# Fitting an antibody to the cysteine-rich protein YhjQ

The starting design is an antibody Fv lying across a mostly helical, highly charged face of YhjQ, a cysteine-rich protein from an unclassified Variovorax. Every statement about binding comes from a prediction of the interface, so structures and outcomes alike are computed rather than measured.

Target sequence: MQDAIKACLDCHSMCLRMAMGYCLERGGRHVEQKHLRLMLNCAELCQTSANFMLSDSPLHGRVCLICAEACEACAKSCEQVGDMRECVEECQRCAKSCRTMT

Starting design: VH: QVQLQQSGPGLVKPSQTLSLTCGISGDSITSEHVSWNWLRQSPSRGLEWLGRTGYNDGQSNDYAVSMKSRITINPDTSRNQFSLQLNSVTPEDTAVYYCARLAWYSEGVPISGLDVWGRGTLVTVSS VL: QSVLTQPPSASGTPGQRVTISCSGSSSNIGFMSVNWYQQVPGKPPKLLIYYNNKRLSGVSDRFSGSKSGTSASLAISGLQSEDEADYYCEALDFNLPGYVFGGGTKLTVL

Backbone model:
């Protein structure tokens, strides 16, 4: 559980900072509506998933499943947009960790 | 094995256009999760990224800010190659020019690095 | 002036451990991962280390990478004469398209 919480918090920070800093600075493909939405949704779900695990919620398994799906979609979008290697790595790691909590 | 074959003239006069070509074997220019890059290297500037082309969600190009006004990179899918054109060259553009593949993955591992390089082409800009 | 700062040279004798530093900023190394390349004279660069500390397949475990704050380091243990080369660090930067490189470090094996 602690590994999954750390993975979620790290992924939250990575996605949010990359979406609002890195992607906004680059423009073009990096701010395409579908891509930016996936990054922001992934960041929000990662923070929420970490909170549910920290509070020992009986719902944490279901939240982690949704978070894993969001991370996987975000990682794929980051691969397609390009130059987002850190986000791809963190999203894939987070998704893997979250799936162990379901 | 992926290999990159560079060709083009090694001497270009000031104010003319530098043109180089990079052929790809063992991979496709339209492959996902890669990009096709031009770089150069000189004693005074070291290694510089110039630009890239790729097909990771449709065809797109990106160029270094310092080069945007002078550079064009053209993919040619029918010949599986990509070119560099650098306009209005000066002696400061004298360098060894490389093409390189940036791969997101190598054998399933997310390396995200310039994993295959051409042999390099020395281009001298001189009158 | 390269965005990432490396010492222009480094040296060691066979068997020693040497380190090569790479200094950046919060817009690159402070947040982004670091790759390292080796360039033997007369050859193109070759990727050694990716994502701070991971070795590419076939790279000797004598090579290791690390990152702390806005700086990164390449360490070579058990120094050998064939390690004599130029070494470059590379990262993405929030504010620049593409990849930024260090100025390179010429490693001499005495």
């Amino acid at each position: 559980m602690q590994d999954a919480i750390k993975a979620c918090l790290d992924c939250h920070s990575m996605c949010l900072r990359m979406a609002m800093g890195y992607c906004l600075e680059r423009g073009g493909r990096h701010v395409e509506q579908k891509h930016l939405r996936l990054m922001l949704n992934c960041a929000e779900l990662c923070q929420t998933s970490a909170n549910f695990m920290l509070s020992d919620s009986p719902l944490h398994g279901r939240v982690c499943l949704i978070c894993a799906e969001a991370c996987e979609a975000c990682a794929k979008s980051c691969e397609q947009v390009g130059d987002m290697r850190e986000c791809v790595e963190e999203c894939q790691r987070c998704a893997k960790s979250c799936r162990t909590m379901t | 094995q992926v290999q990159l074959q560079q060709s083009g003239p090694g001497l270009v006069k000031p104010s003319q256009t530098l043109s180089l070509t990079c052929g790809i074997s063992g991979d496709s220019i339209t492959s996902e999760h890669v990009s096709w890059n031009w770089l150069r290297q000189s004693p005074s500037r070291g290694l510089e990224w110039l630009g890239r082309t790729g097909y990771n969600d449709g065809q797109s190009n990106d160029y270094a800010v310092s080069m945007k006004s002078r550079i064009t990179i053209n993919p040619d899918t029918s010949r599986n190659q990509f070119s560099l054109q650098l306009n209005s060259v000066t002696p400061e553009d004298t360098a060894v020019y490389y093409c390189a593949r940036l791969a997101w993955y190598s054998e399933g591992v997310p390396i995200s690095g310039l994993d295959v390089w051409g042999r390099g082409t020395l281009v001298t800009v001189s009158s | 002036q390269s965005v990432l700062t490396q010492p222009p040279s480094a040296s060691g004798t066979p068997g020693q451990r040497v380190t090569i530093s790479c200094s950046g900023s919060s817009s690159n190394i402070g947040f982004m991962s670091v790759n390292w390349y080796q360039q033997v004279p007369g050859k193109p660069p070759k990727l050694l280390i990716y994502y701070n500390n991971k070795r590419l397949s076939g790279v000797s475990d004598r090579f290791s990478g690390s990152k702390s704050g806005t700086s990164a380091s390449l360490a070579i243990s058990g120094l050998q004469s064939e390690d004599e080369a130029d070494y470059y660090c590379e990262a993405l930067d929030f504010n620049l398209p593409g990849y930024v490189f260090g100025g390179g470090t010429k490693l001499t094996v005495l």

HC and LC mark the binder's heavy and light chains, each numbered sequentially rather than by an antibody scheme. Residues without either label belong to the target.

The light chain makes most of the contacts. LC Phe31, LC Met32 and LC Phe94 together cover Met14, Arg17, Met18 and Tyr22, while LC Glu90 and LC Lys54 form salt bridges with Arg85 and Glu89, respectively. In the heavy chain, HC Arg52 pairs with Asp83, HC Trp104 rests on Gly82, and HC Tyr105 meets Glu79. Each candidate is built from the best design so far and compared with it.

## The CDR3 loops and the methionine patch

What's the verdict on HC Y105E? Unfavourable, with weaker predicted binding. HC Tyr105, in CDR-H3, lies against Glu79 and hydrogen-bonds to it. Glutamate removes the ring and would bring a negative charge to an already acidic spot, which probably explains the loss. The candidate cannot be placed reliably on the target, and the tyrosine stays.

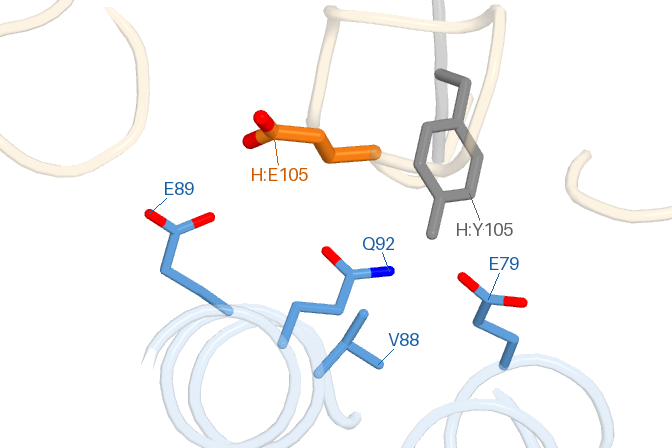
HC Y105E laid onto the earlier design's pose near Glu79, Val88, Glu89 and Gln92, with the old side chain gray, the new one orange and the target's residues blue. These views use one predicted model apiece and draw its polar contacts as dashes; the discussion ignores those that don't recur across predictions.

Would dropping LC L96Q from the panel mean missing a better binder? No, it is predicted to bind about the same. LC Leu96, in CDR-L3, makes a backbone hydrogen bond with Arg26. The glutamine has no lasting contact with the target, and LC Phe31 also slips off Met18. These contacts seem to matter little in this design, and the change is not kept.

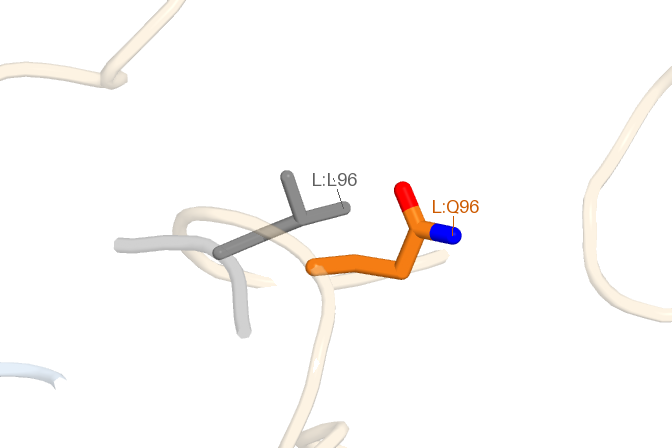
LC L96Q, with no target residue close enough to be drawn.

Up, down or flat: predicted binding after LC F31Q + LC N35Q? Down, by a lot. Both positions are in CDR-L1, where LC Phe31 covers Met14, Arg17 and Met18, and LC Asn35 only grazes Arg85. The candidate has no dependable pose. Replacing a ring that suits methionines with a polar amide is the likelier cause, but the two changes are not separated here. Neither is carried forward.

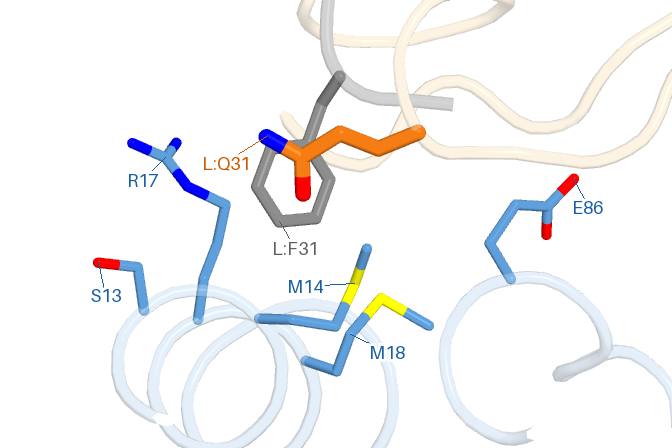
LC F31Q beside Met14, Arg17, Met18 and Glu86.

How do HC W104Y + LC P97K fare together? Very favourably: predicted binding improves greatly. In CDR-H3, HC Trp104 rests only on Gly82, whereas the smaller tyrosine settles against Glu79, Arg85 and Val88. In CDR-L3, LC Pro97 hardly reaches Arg26, but lysine lies against it, presumably through its long carbon chain, since both are positive.

The surroundings shift too. HC Tyr105 moves its packing from Glu79 to Gln92, HC Asp57 meets Gln80, and HC Ser112 loses its backbone hydrogen bond with Arg85. LC Phe31 leaves Met14 and gains a backbone hydrogen bond with Arg17. This candidate cannot divide the credit between its two changes. It becomes the best design so far, and both are carried forward.

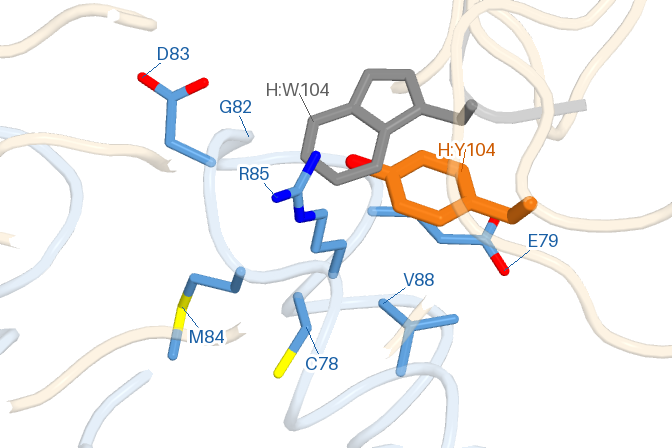
HC W104Y beside Glu79, Gly82, Asp83, Arg85 and Val88.

## The CDR1 loops and their neighbours

Suppose we leave out LC M32V: do we miss a better binder? No, predicted binding declines steeply. LC Met32 now lies against Met18 and Tyr22, where a long, flexible, nonpolar side chain can follow the surface. Valine is also nonpolar, but it is short and branches near the backbone, so it probably cannot fill the same space. No reliable pose emerges, and methionine stays.

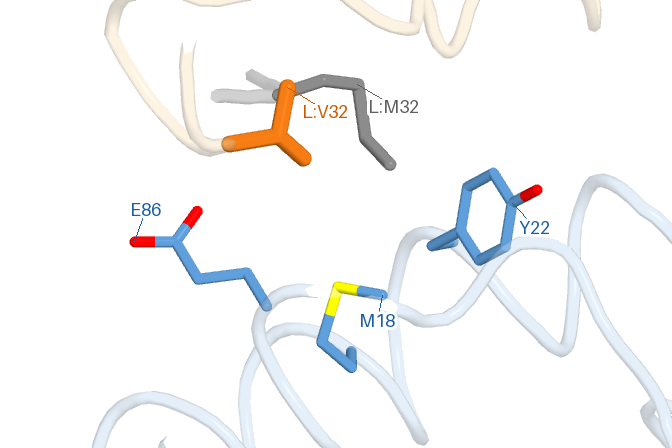
LC M32V near Met18, Tyr22 and Glu86.

Does predicted binding go up, down or stay flat after HC H33F? Sharply down. In the best design so far, HC His33 of CDR-H1 both touches Glu79 and hydrogen-bonds to it. Phenylalanine keeps a ring but has no side-chain nitrogen to offer the carboxylate, so the position seems to need polarity as well as shape. The candidate's placement is uncertain, and histidine is retained.

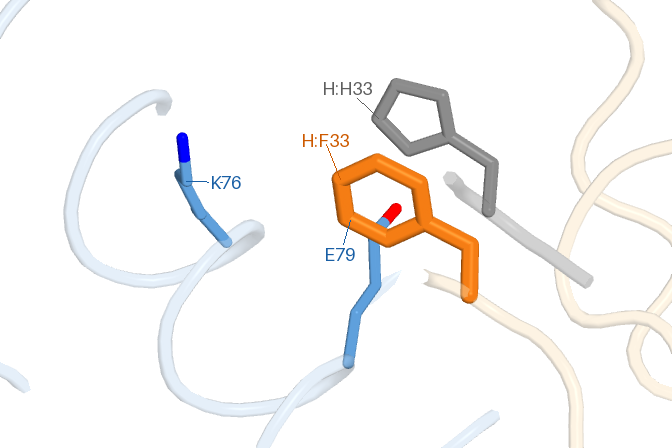
HC H33F next to Lys76 and Glu79.

What's the verdict on LC N35L? Unfavourable: binding is predicted to weaken. Leucine presses against Arg85, which LC Asn35 only brushes, and HC Pro110 gains contact with Glu89. However, LC Ser33 loses its backbone hydrogen bond with Arg85. A greasy side chain may sit poorly beside this charged residue or disturb the nearby loop. Added contact does not guarantee a better prediction, and asparagine stays.

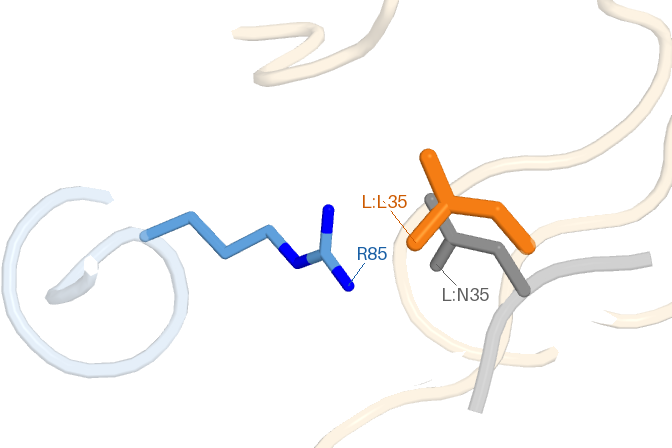
LC N35L beside Arg85.

If HC H33F + HC S60I were dropped, would a better binder go with them? No, the pair is predicted to bind much more weakly. The side-chain hydrogen bond from HC His33 to Glu79 is again removed, while HC Ser60, in CDR-H2, has only a glancing contact with Arg29 to lose. There is no trustworthy pose. HC H33F causes a large loss alone, so we learn little about the isoleucine. Both changes are set aside.

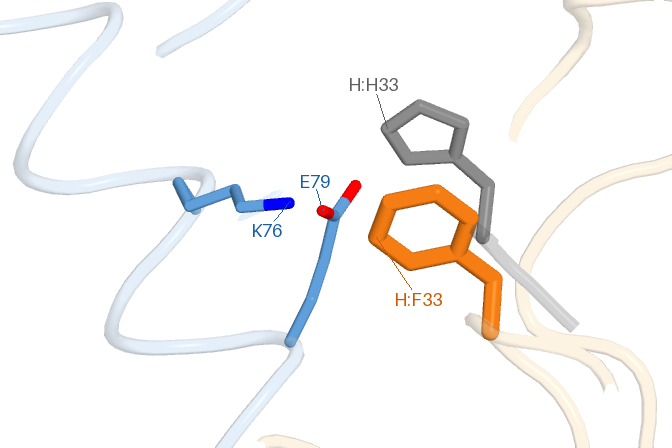
HC H33F, from the paired change, near Lys76 and Glu79.

## The heavy-chain rim

Up, down or flat: what is predicted for HC Y55S? Up. HC Tyr55, in CDR-H2, has no consistent contact with the target, and the serine only just reaches Arg29. HC Asn56 and HC Asp57 both come away from Gln80. The contacts do not explain the gain, though removing an unused bulky ring may let the loop sit more comfortably. The serine joins the best design so far.

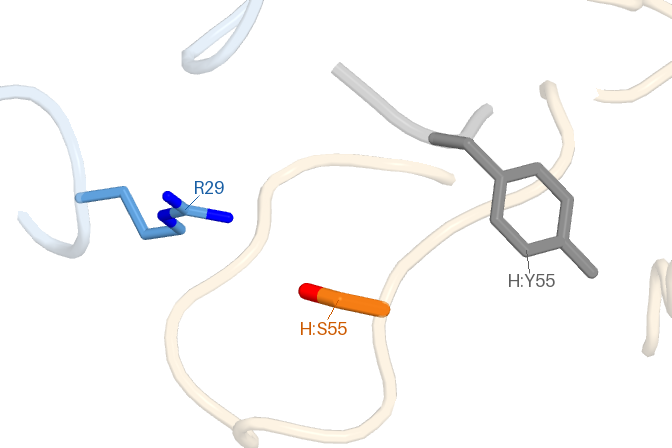
HC Y55S near Arg29, with the old binder laid onto the new pose.

And the verdict on HC G108R? Favourable: predicted binding improves. HC Gly108, in CDR-H3, skims Lys96, while the arginine holds no steady contact at all. The gains lie elsewhere in the loop: HC Tyr104 adds a hydrogen bond to the backbone of Asp83, and HC Tyr105 adds packing against Glu89 and Arg93.

Meanwhile, HC Ser112 comes off Arg85, LC Met32 comes off Glu86, and LC Ser33 loses its backbone hydrogen bond with Arg85. The benefit is probably indirect, since replacing a flexible glycine could favour a loop shape that seats both tyrosines better. The arginine is carried forward in the best design so far.

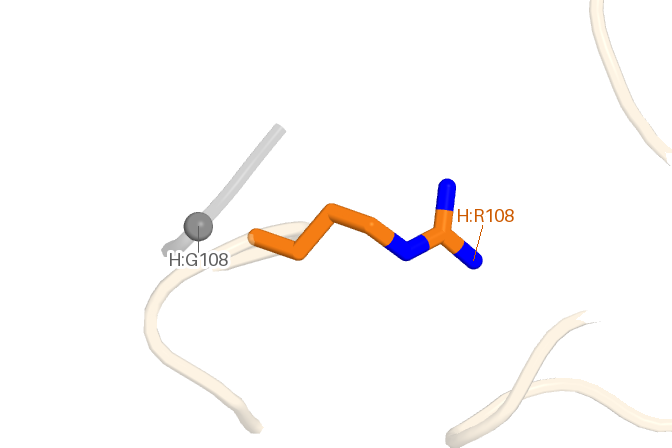
HC G108R, with no target residue near enough to appear.

## Along the charged helices

Would skipping LC K54D cost us a better binder? No, predicted binding falls a long way. LC Lys54, in CDR-L2, forms a salt bridge with Glu89, although it also sits near the positive Arg93. Aspartate might suit Arg93, but it is shorter, gives up the salt bridge and would repel Glu89. The partnership with Glu89 appears to matter more. The candidate finds no convincing pose, and lysine stays.

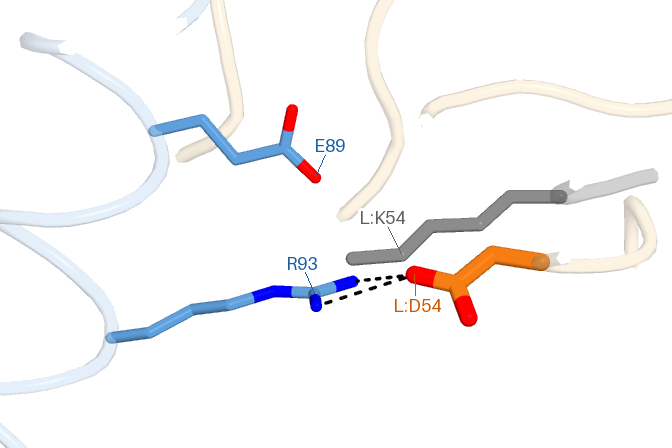
LC K54D near Glu89 and Arg93.

Is predicted binding up, down or flat with LC S33R? Far down. LC Ser33, in CDR-L1, fits against Glu86 and makes hydrogen bonds with it through both backbone and side chain. Arginine looks like a natural partner for glutamate, but it is probably too large for so close a fit, and Arg85 is nearby. The complex cannot be modelled with confidence, so serine remains.

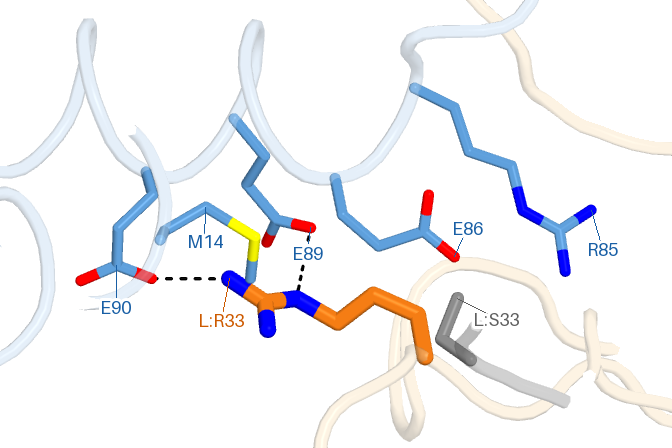
LC S33R among Met14, Arg85, Glu86, Glu89 and Glu90.

What should we make of LC K97N? It is strongly unfavourable, with much weaker predicted binding. LC Lys97 lies along Arg26, and the shorter, polar asparagine probably cannot reproduce that packing. The pose becomes unreliable. Lysine is kept as the better residue in this setting, although the comparison does not measure its advantage over the original proline.

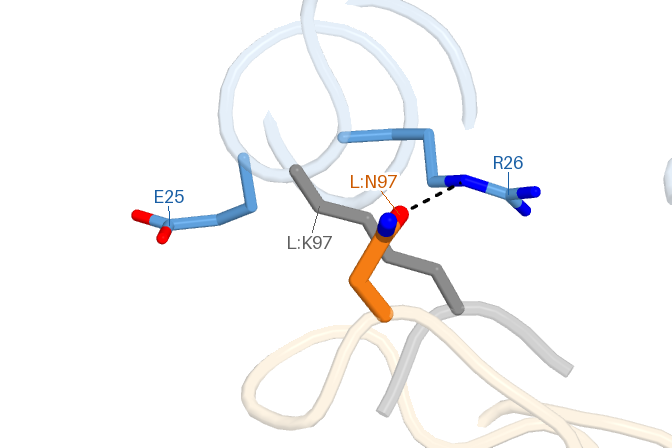
LC K97N beside Glu25 and Arg26.

Would we miss a better binder by leaving out HC Y104W? No, restoring tryptophan greatly weakens predicted binding. HC Tyr104 fits among Glu79, Arg85 and Val88 and hydrogen-bonds to the backbone of Asp83. Tryptophan is bulkier and lacks the hydroxyl, so it probably cannot take the same seat, and no secure pose is found. Because this candidate isolates the position, it shows that tyrosine matters to the current prediction. The tyrosine stays.

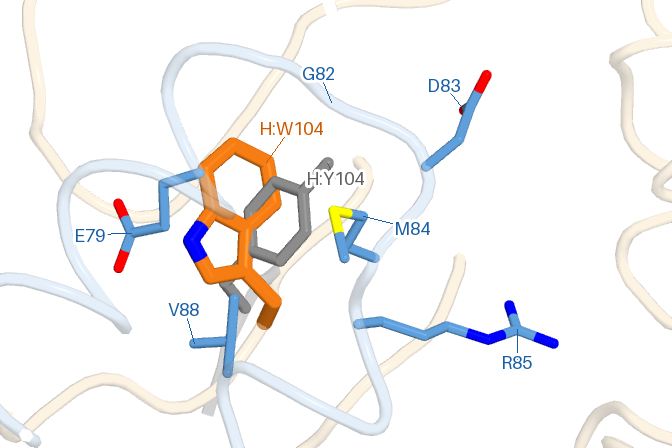
HC Y104W laid onto the earlier design's pose, near Glu79, Asp83, Arg85 and Val88.

Up, down or flat: predicted binding after LC Y50N? Down, and steeply. LC Tyr50 is a framework residue just before CDR-L2, making only faint contact with Glu89 and Arg93. With asparagine there, the binder has no dependable placement. Such light contacts do not account for the loss, but the ring may support neighbouring loops. The change is not kept.

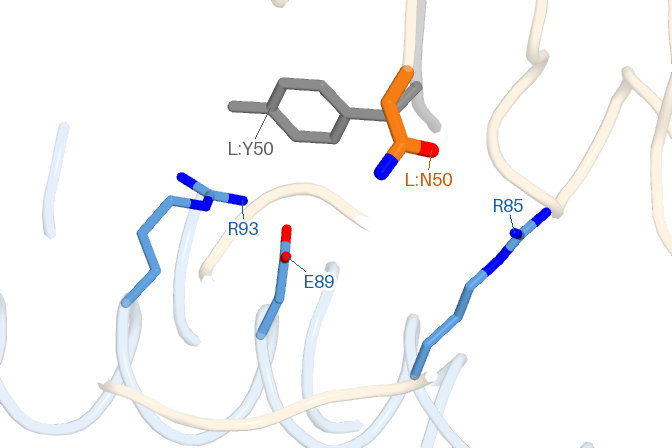
LC Y50N near Arg85, Glu89 and Arg93.

## The whole interface

The best design overall carries HC Y55S + HC W104Y + HC G108R + LC P97K. It is predicted to bind far better than the starting design, and its interface is modelled with confidence.

Final design: VH: QVQLQQSGPGLVKPSQTLSLTCGISGDSITSEHVSWNWLRQSPSRGLEWLGRTGSNDGQSNDYAVSMKSRITINPDTSRNQFSLQLNSVTPEDTAVYYCARLAYYSERVPISGLDVWGRGTLVTVSS VL: QSVLTQPPSASGTPGQRVTISCSGSSSNIGFMSVNWYQQVPGKPPKLLIYYNNKRLSGVSDRFSGSKSGTSASLAISGLQSEDEADYYCEALDFNLKGYVFGGGTKLTVL

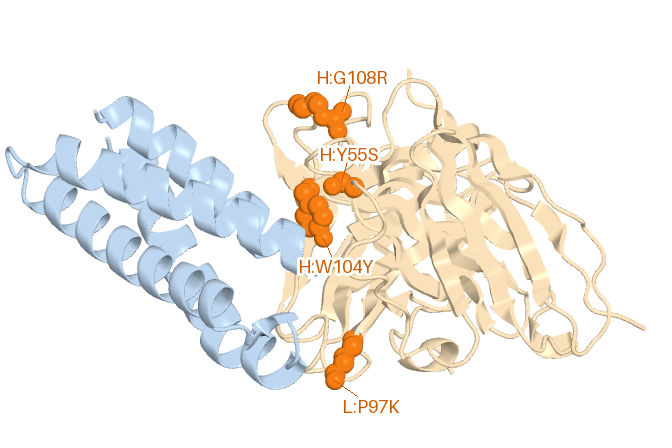
The final complex, with the target pale blue, the binder pale orange and side chains that differ from the start shown as orange spheres.

Around Glu79 to Arg93, the predictions favour rings that can both pack and hydrogen-bond: HC His33 at Glu79, HC Tyr104 between Glu79, Asp83, Arg85 and Val88, and HC Tyr105 along Glu89, Gln92 and Arg93. They also favour a small polar residue at Glu86, supplied by LC Ser33, and the positive LC Lys54 at Glu89. The salt bridges from HC Arg52 to Asp83 and LC Glu90 to Arg85 persist, as do the hydrogen bonds from LC Tyr51 to Glu90 and LC Tyr99 to Asp83, though no candidate changes those residues.

Over Met18 and Tyr22, the predictions favour broad nonpolar cover from LC Phe31 and LC Met32, with the long LC Lys97 reaching Arg26. At the rim, HC Ser55 and HC Arg108 seem to help indirectly, and the framework's LC Tyr50 is worth preserving.

The predictions argue against acids at HC 105 or LC 54, extra bulk at HC 104 or LC 33, nonpolar replacements at HC 33 or LC 35, and shortened side chains at LC 32 or LC 97.